# Editing a nanobody against a Poeciliinae CARD protein

The starting design is a 122-residue nanobody (VHH) that sits against a largely helical surface of its target, a CARD domain-containing protein from Poeciliinae, possibly represented by just one domain.

Target sequence: MNLVPVRPKFVEKVSEEILKRLLDDLLSDGVFNHSEIEGILQKNPIRADKARDTIDAVMNKGQRACRLMIKRLHHRDPTLSNQKKLNI

Starting design: QVQLQESGGGLVQPGGSLRLSCSASGSIAGFDVVGWYRQALGKQRELVANILSDGSTNYIDSVKGRFTISRDNAKNMVYLQMNSLKPEDTAVYFCNAKFLGDDVDEDDEDYWGQGTQVTVSS

Folding the sequences together gives this model.
């Protein structure tokens, strides 16, 4: 369930460029296969729907898939990984 | 530390076949993902196929039905059988093996071979 707090900001803010790179990372990690990625991209012409379908599909694959996505998202756009920081 | 060495590249006519081999200097049984990438002249390196620790495989659409990835953990070998080769398959092919860190702060271990040239030309 590590992606639940990330989902709202990810859907609202992720750019298509970052999303494409993230999908490539998840393909390389074996989280998605190529057919799944093509399905996400073809079914969803709107950026926010691509983002919803991506994150929901990762959540359905289990905890390790979720942790890998958070790790790759943090690399690509750390503002979207929902990492808590102390404001001191 | 693991070293990867590719072999089996060469010049082949369209419609021909090649079998690429990747030899690891250590055990590959613990790698999360093992795969083949290719880089054509002037292009970015792209995934061709990978095989997970559970034996599941993934292929890019342009090679489905023509290429087969396999691994032999006992021999520390990864293979790419390449059939029905086309000029578009011309590239340097790289073997890759990954240990994927589970946590955000945990580094992956990512090993690459030096590549083997495949040229498909009449």
């Amino acid at each position: 369930m590590n992606l639940v707090p990330v989902r709202p900001k990810f859907v609202e803010k992720v750019s298509e460029e970052i999303l494409k790179r993230l999908l490539d990372d998840l393909l390389s990690d074996g989280v998605f296969n190529h057919s799944e990625i093509e399905g996400i991209l073809q079914k969803n012409p709107i950026r926010a729907d691509k983002a919803r379908d991506t994150i929901d599909a990762v959540m359905n694959k289990g905890q390790r898939a979720c942790r890998l996505m958070i790790k790759r998202l943090h690399h690509r756009d750390p503002t979207l990984s929902n990492q808590k920081k102390l404001n001191i | 530390q693991v070293q990867l060495q590719e072999s089996g590249g060469g010049l082949v006519q369209p419609g021909g076949s090649l079998r690429l081999s990747c030899s690891a200097s250590g055990s590959i049984a613990g790698f999360d993902v093992v795969g083949w990438y290719r880089q054509a002249l002037g292009k970015q390196r792209e995934l061709v196929a990978n095989i997970l620790s559970d034996g599941s495989t993934n292929y890019i659409d342009s090679v489905k039905g023509r290429f087969t990835i396999s691994r032999d953990n006992a021999k520390n070998m990864v293979y790419l059988q390449m059939n029905s080769l086309k000029p578009e398959d011309t590239a340097v092919y790289f073997c890759n093996a990954k240990f994927l860190g589970d946590d955000v702060d945990e580094d992956d271990e990512d090993y690459w071979g030096q590549g083997t040239q495949v040229t498909v030309s009449s």

Numbering is sequential along each chain, without an antibody scheme. The nanobody's framework and CDR2 meet target Leu27, Ser28, Asn33 and His34. Its CDR3 lies across target Asp29, Leu68, Ile70 and His74 and forms salt bridges with target Arg64, Lys71 and Arg72.

All structures and binding changes here come from computation, and none has been measured. Each trial is compared with the working design, the best so far.

## Trial 1: p.Val104Asp

What happens when CDR3's Val104 becomes aspartate?

Prediction: The variant underperforms in silico and is dropped. Valine rests against target Ile70 and His74, a setting that may suit a nonpolar group better than a charge. With no reliable pose for the variant, this remains an inference.

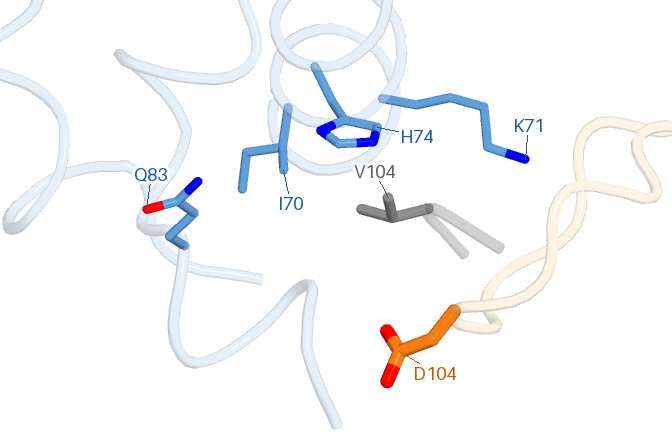
p.Val104Asp near target Ile70, Lys71 and His74, with the old side chain gray, the new one orange and target residues blue. The close-ups each come from a single predicted structure, whose polar contacts are dashed; the text counts only contacts that most of the models share.

## Trial 2: p.Leu100Phe

How does an aromatic ring fare at CDR3 position 100?

Prediction: It ranks about level, so leucine stays. Both side chains lie against target Asp29 and Leu68. Phenylalanine adds packing against target Arg64, but the backbone hydrogen bonds from positions 100 and 101 to target Arg64 and Lys71 disappear. Gains and losses may cancel.

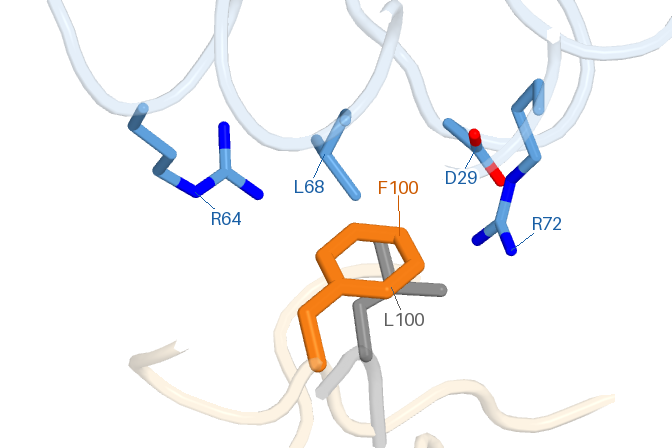
p.Leu100Phe among target Asp29, Arg64, Leu68 and Arg72.

## Trial 3: p.Asn58His/p.Leu100Tyr

What about histidine in CDR2 together with tyrosine in CDR3?

Prediction: The pair ranks worse and is discarded. Asn58 touches target Asn33, and Leu100 touches target Asp29 and Leu68. Both replacements are bulkier, but the variant's placement is uncertain and neither edit can be singled out.

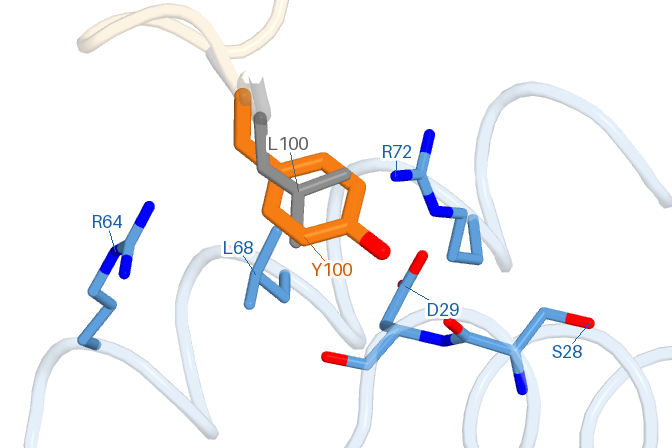
p.Leu100Tyr laid onto the earlier pose, near target Asp29, Arg64 and Leu68.

## Trial 4: p.Gly101Lys

What follows from giving CDR3's Gly101 a lysine side chain?

Prediction: This variant outperforms the working design in silico and replaces it. The backbone hydrogen bond to target Lys71 persists. Nearby, binder Asp102 gains packing against target Arg67 and Leu68, and Val104 against target Lys71. The new side chain makes no evident contact, so it may act indirectly by reshaping the loop.

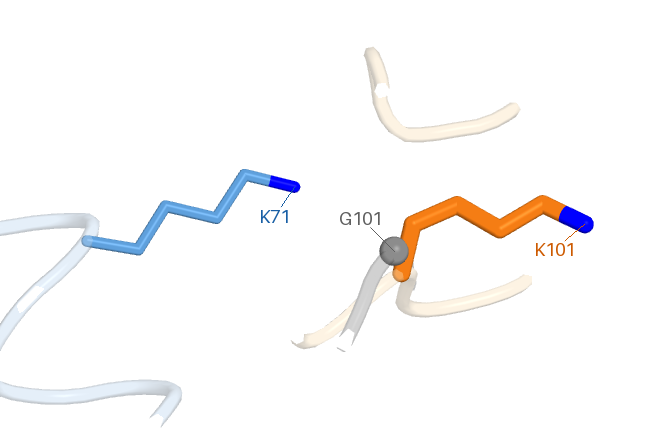
p.Gly101Lys beside target Lys71.

## Trial 5: p.Val104Asn

How does a neutral amide do at position 104?

Prediction: Binding is predicted to be weaker, and valine is retained. It now leans on target Lys71, while the asparagine variant cannot be placed confidently. Since aspartate also loses ground, polarity rather than charge alone may be the difficulty.

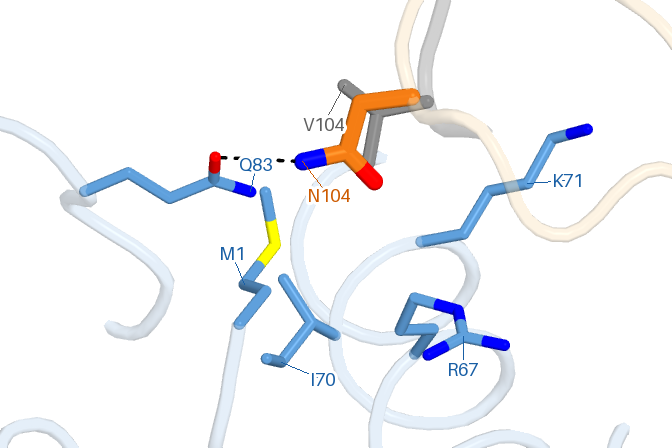
p.Val104Asn near target Arg67, Ile70, Lys71 and Gln83.

## Trial 6: p.Asp102Tyr

What if CDR3 exchanges Asp102 for tyrosine?

Prediction: The ranking is essentially unchanged, and the edit is not adopted. Aspartate forms salt bridges with target Arg64 and Arg67. Tyrosine instead hydrogen-bonds to Arg64 and lies against both arginines and target Leu68, while binder Leu100 loses its backbone bond to Arg64. Packing appears to compensate for the lost charge pairing.

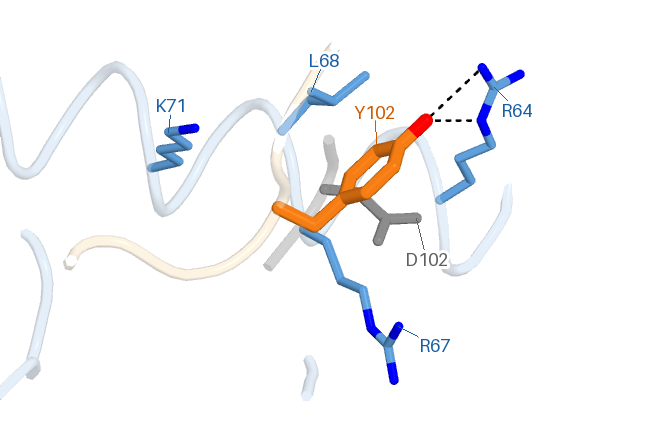
p.Asp102Tyr among target Arg64, Arg67, Leu68 and Lys71.

## Trial 7: p.Asn58Thr

Where does threonine at CDR2 position 58 leave the design?

Prediction: It ranks worse, so Asn58 remains. Asparagine sits against target Asn33, and threonine's branch close to the backbone might fit less well there. No dependable pose is available to check this.

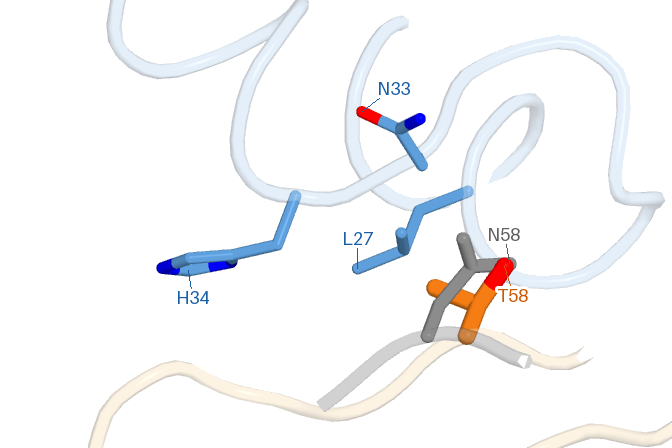
p.Asn58Thr near target Leu27, Asn33 and His34.

## Trial 8: p.Lys101Trp

How does tryptophan compare with lysine at position 101?

Prediction: Tryptophan underperforms in silico, and lysine stays. Lys101 holds target Lys71 through its backbone, and the variant has no trustworthy pose. The contacts leave the result unexplained, though added bulk alone is evidently not enough.

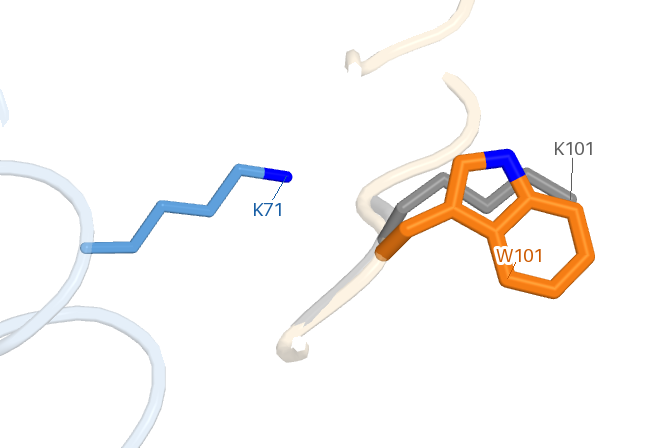
p.Lys101Trp beside target Lys71.

## Trial 9: p.Asn58Ser/p.Asp102Tyr

What comes of combining serine at 58 with tyrosine at 102?

Prediction: The variant is predicted to bind more tightly, and both edits enter the working design. Ser58 keeps the contact with target Asn33 and adds a hydrogen bond to the backbone of target His34, against which binder Ile60 now packs. Tyr102 gives up aspartate's salt bridges and covers target Arg64, Arg67 and Leu68. Because tyrosine alone makes little difference, the gain probably comes from serine or from the combination.

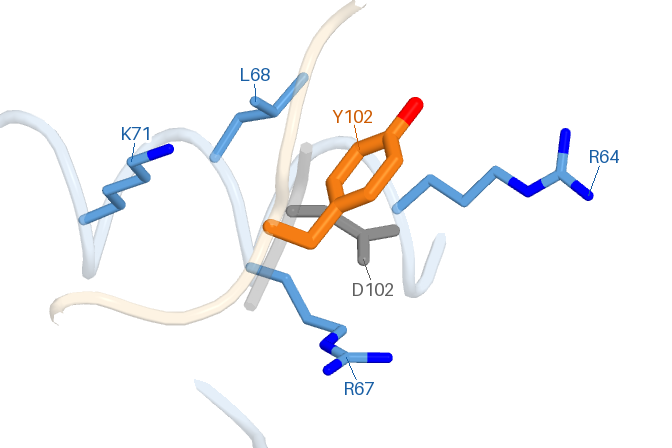
p.Asp102Tyr, from the paired edit, among target Arg64, Arg67, Leu68 and Lys71.

## Trial 10: p.Asn50Phe

What does phenylalanine do in place of CDR2's Asn50?

Prediction: It ranks better and is carried forward. Asparagine only grazes target Leu27 and Gly30, whereas the ring settles against target Gly30, Asn33 and His34. Binder Leu47 gains a backbone hydrogen bond to His34, although Tyr37 loses its bond to target Ser28. The ring seems to fill underused space.

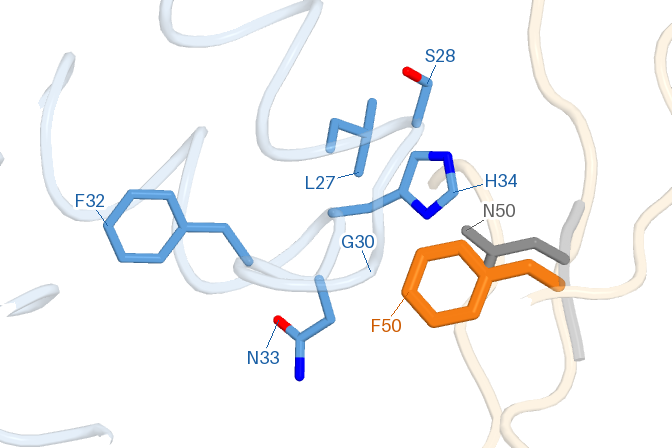
p.Asn50Phe near target Leu27, Gly30, Asn33 and His34.

## Trial 11: p.Tyr59Ser

What is the effect of shrinking CDR2's Tyr59 to serine?

Prediction: Modelled binding is far weaker, so tyrosine is kept. Tyr59 bonds to target His34 through its backbone, which serine could also do, yet no convincing pose emerges. The contacts do not explain this; perhaps the ring supports the nanobody's own structure.

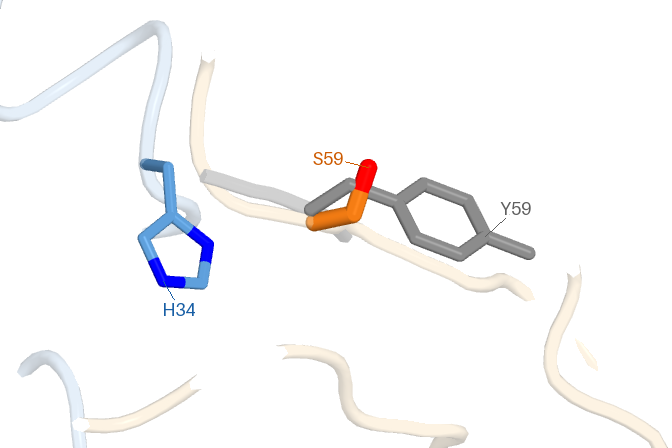
p.Tyr59Ser laid onto the earlier pose, beside target His34.

## Trial 12: p.Tyr102Asn

How does asparagine serve at position 102?

Prediction: The variant ranks far worse and is set aside. Asparagine hydrogen-bonds to target Arg64 and touches Arg67, but loses tyrosine's packing against Arg64 and Leu68. Binder Phe50 also leaves target His34, and Lys98 loses a bond to target Ser28. Asparagine may fall short because it offers neither aspartate's charge nor tyrosine's broad surface.

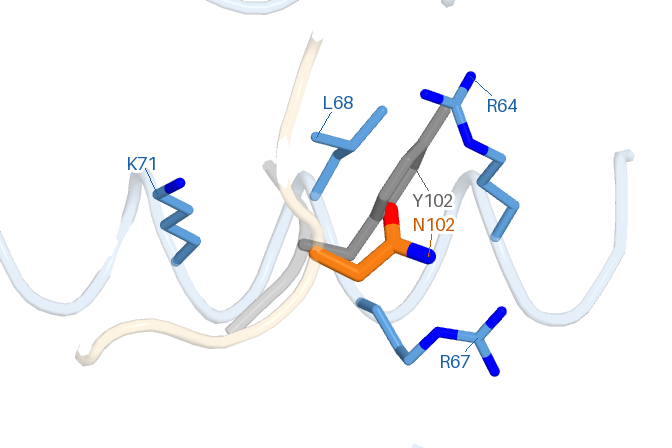
p.Tyr102Asn among target Arg64, Arg67, Leu68 and Lys71.

## Trial 13: p.Ser58Gly

What happens with no side chain at position 58?

Prediction: Glycine underperforms by a wide margin in silico, and serine stays. Ser58 touches target Asn33 and hydrogen-bonds to both the backbone and side chain of target His34. The variant's pose is unresolved, but losing the hydroxyl and loosening the backbone are plausible costs.

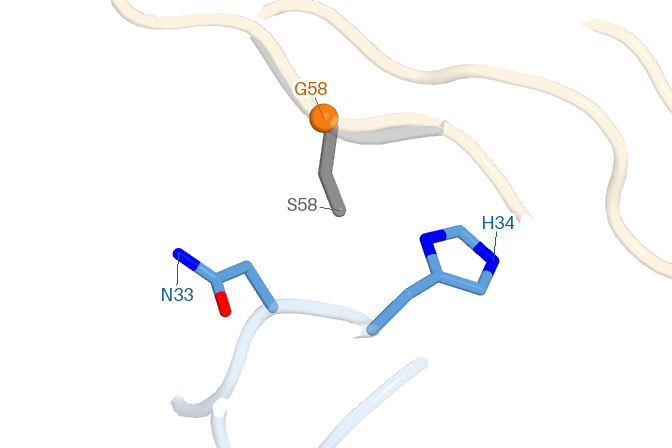
p.Ser58Gly laid onto the earlier pose, near target Asn33 and His34.

## Trial 14: p.Leu52Phe

What if CDR2's Leu52 becomes phenylalanine?

Prediction: The design is expected to bind far more weakly, so leucine remains. Leu52 only brushes target Gly30. A ring might crowd this edge, though the variant yields no firm pose, and light contact need not mean spare room.

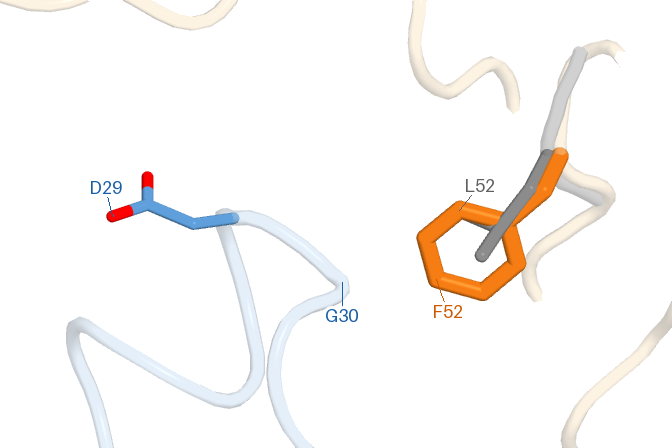
p.Leu52Phe laid onto the earlier pose, near target Asp29 and Gly30.

## Trial 15: p.Lys98Leu

How does leucine compare with CDR3's Lys98?

Prediction: Leucine ranks far worse and is not kept. Lysine forms a salt bridge with target Asp29 and hydrogen-bonds to the backbone and side chain of target Ser28. A hydrocarbon side chain can do none of this, which likely explains the drop, although the variant cannot be reliably positioned.

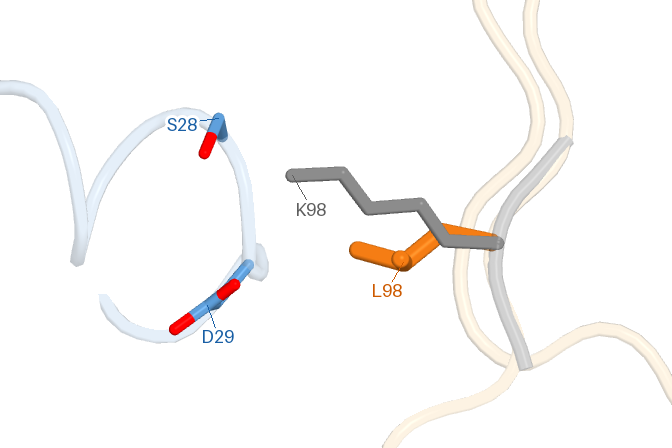
p.Lys98Leu laid onto the earlier pose, near target Ser28 and Asp29.

## Trial 16: p.Phe50Trp/p.Tyr102Ile

What results from tryptophan at 50 alongside isoleucine at 102?

Prediction: The pair performs about equally in silico, leaving the working design unchanged. Trp50 keeps target Gly30 and Asn33 but trades packing against His34 for a hydrogen bond to the backbone of target Leu27. Ile102 covers target Arg64, Arg67 and Leu68 as tyrosine does, suggesting that a ring is optional there. Elsewhere, binder Asp32 gains a salt bridge to target Arg64, Asp103 gains a backbone bond to target Lys71, and Lys98 loses a bond to target Ser28. The two edits could be offsetting each other.

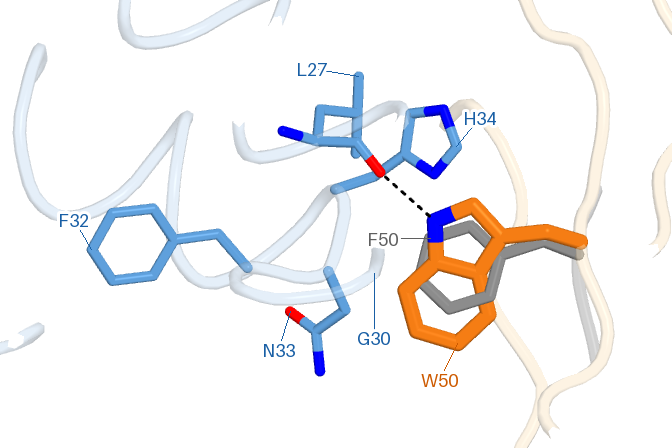
p.Phe50Trp near target Leu27, Gly30, Asn33 and His34.

## Trial 17: p.Leu100Ile

What does swapping Leu100 for its isomer do?

Prediction: Isoleucine outperforms leucine in silico and joins the working design. Both rest against target Asp29 and Leu68, and binder Asp103 gains a backbone hydrogen bond to target Lys71. That bond also appears in trial 16 without a net gain, so the contacts offer only a partial explanation. Isoleucine's branching may steady the loop.

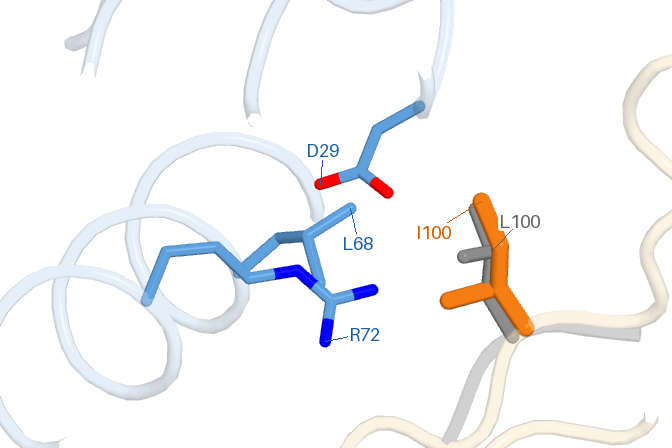
p.Leu100Ile among target Asp29, Leu68 and Arg72.

## The final design

The best design overall carries p.Asn50Phe/p.Asn58Ser/p.Leu100Ile/p.Gly101Lys/p.Asp102Tyr. It ranks far better than the start, and its interface is predicted with confidence.

Final sequence: QVQLQESGGGLVQPGGSLRLSCSASGSIAGFDVVGWYRQALGKQRELVAFILSDGSTSYIDSVKGRFTISRDNAKNMVYLQMNSLKPEDTAVYFCNAKFIKYDVDEDDEDYWGQGTQVTVSS

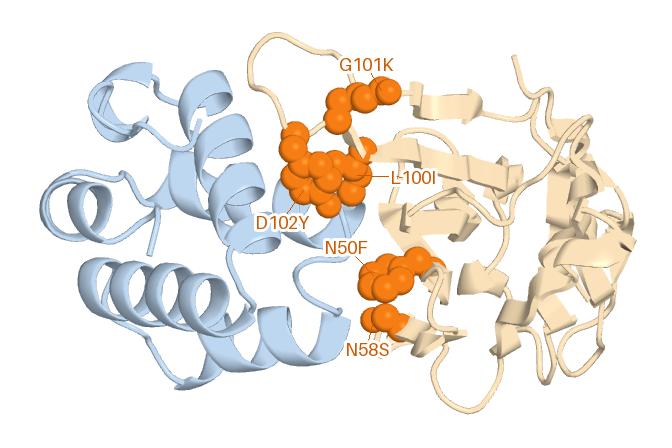
The whole final complex, with the target pale blue, the binder pale orange and side chains that differ from the start as orange spheres.

## What this target wants from a binder

Around target Gly30, Asn33 and His34, the predictions favor an aromatic side chain at binder position 50 and a small hydrogen-bonding serine at 58, with Tyr59 and Leu52 left intact. Target Ser28 and Asp29 appear to call for the positive charge of Lys98.

Along the helix bearing target Arg64, Arg67, Leu68 and Lys71, the predictions favor isoleucine at 100, lysine at 101, a substantial packing side chain such as tyrosine at 102, and nonpolar valine at 104. Backbone hydrogen bonds from CDR3 hold target Lys71, and binder Asp108 keeps its salt bridges to target Lys71 and Arg72.

The predictions argue against threonine or glycine at 58, serine at 59, phenylalanine at 52, leucine at 98, tryptophan at 101, asparagine at 102, and aspartate or asparagine at 104.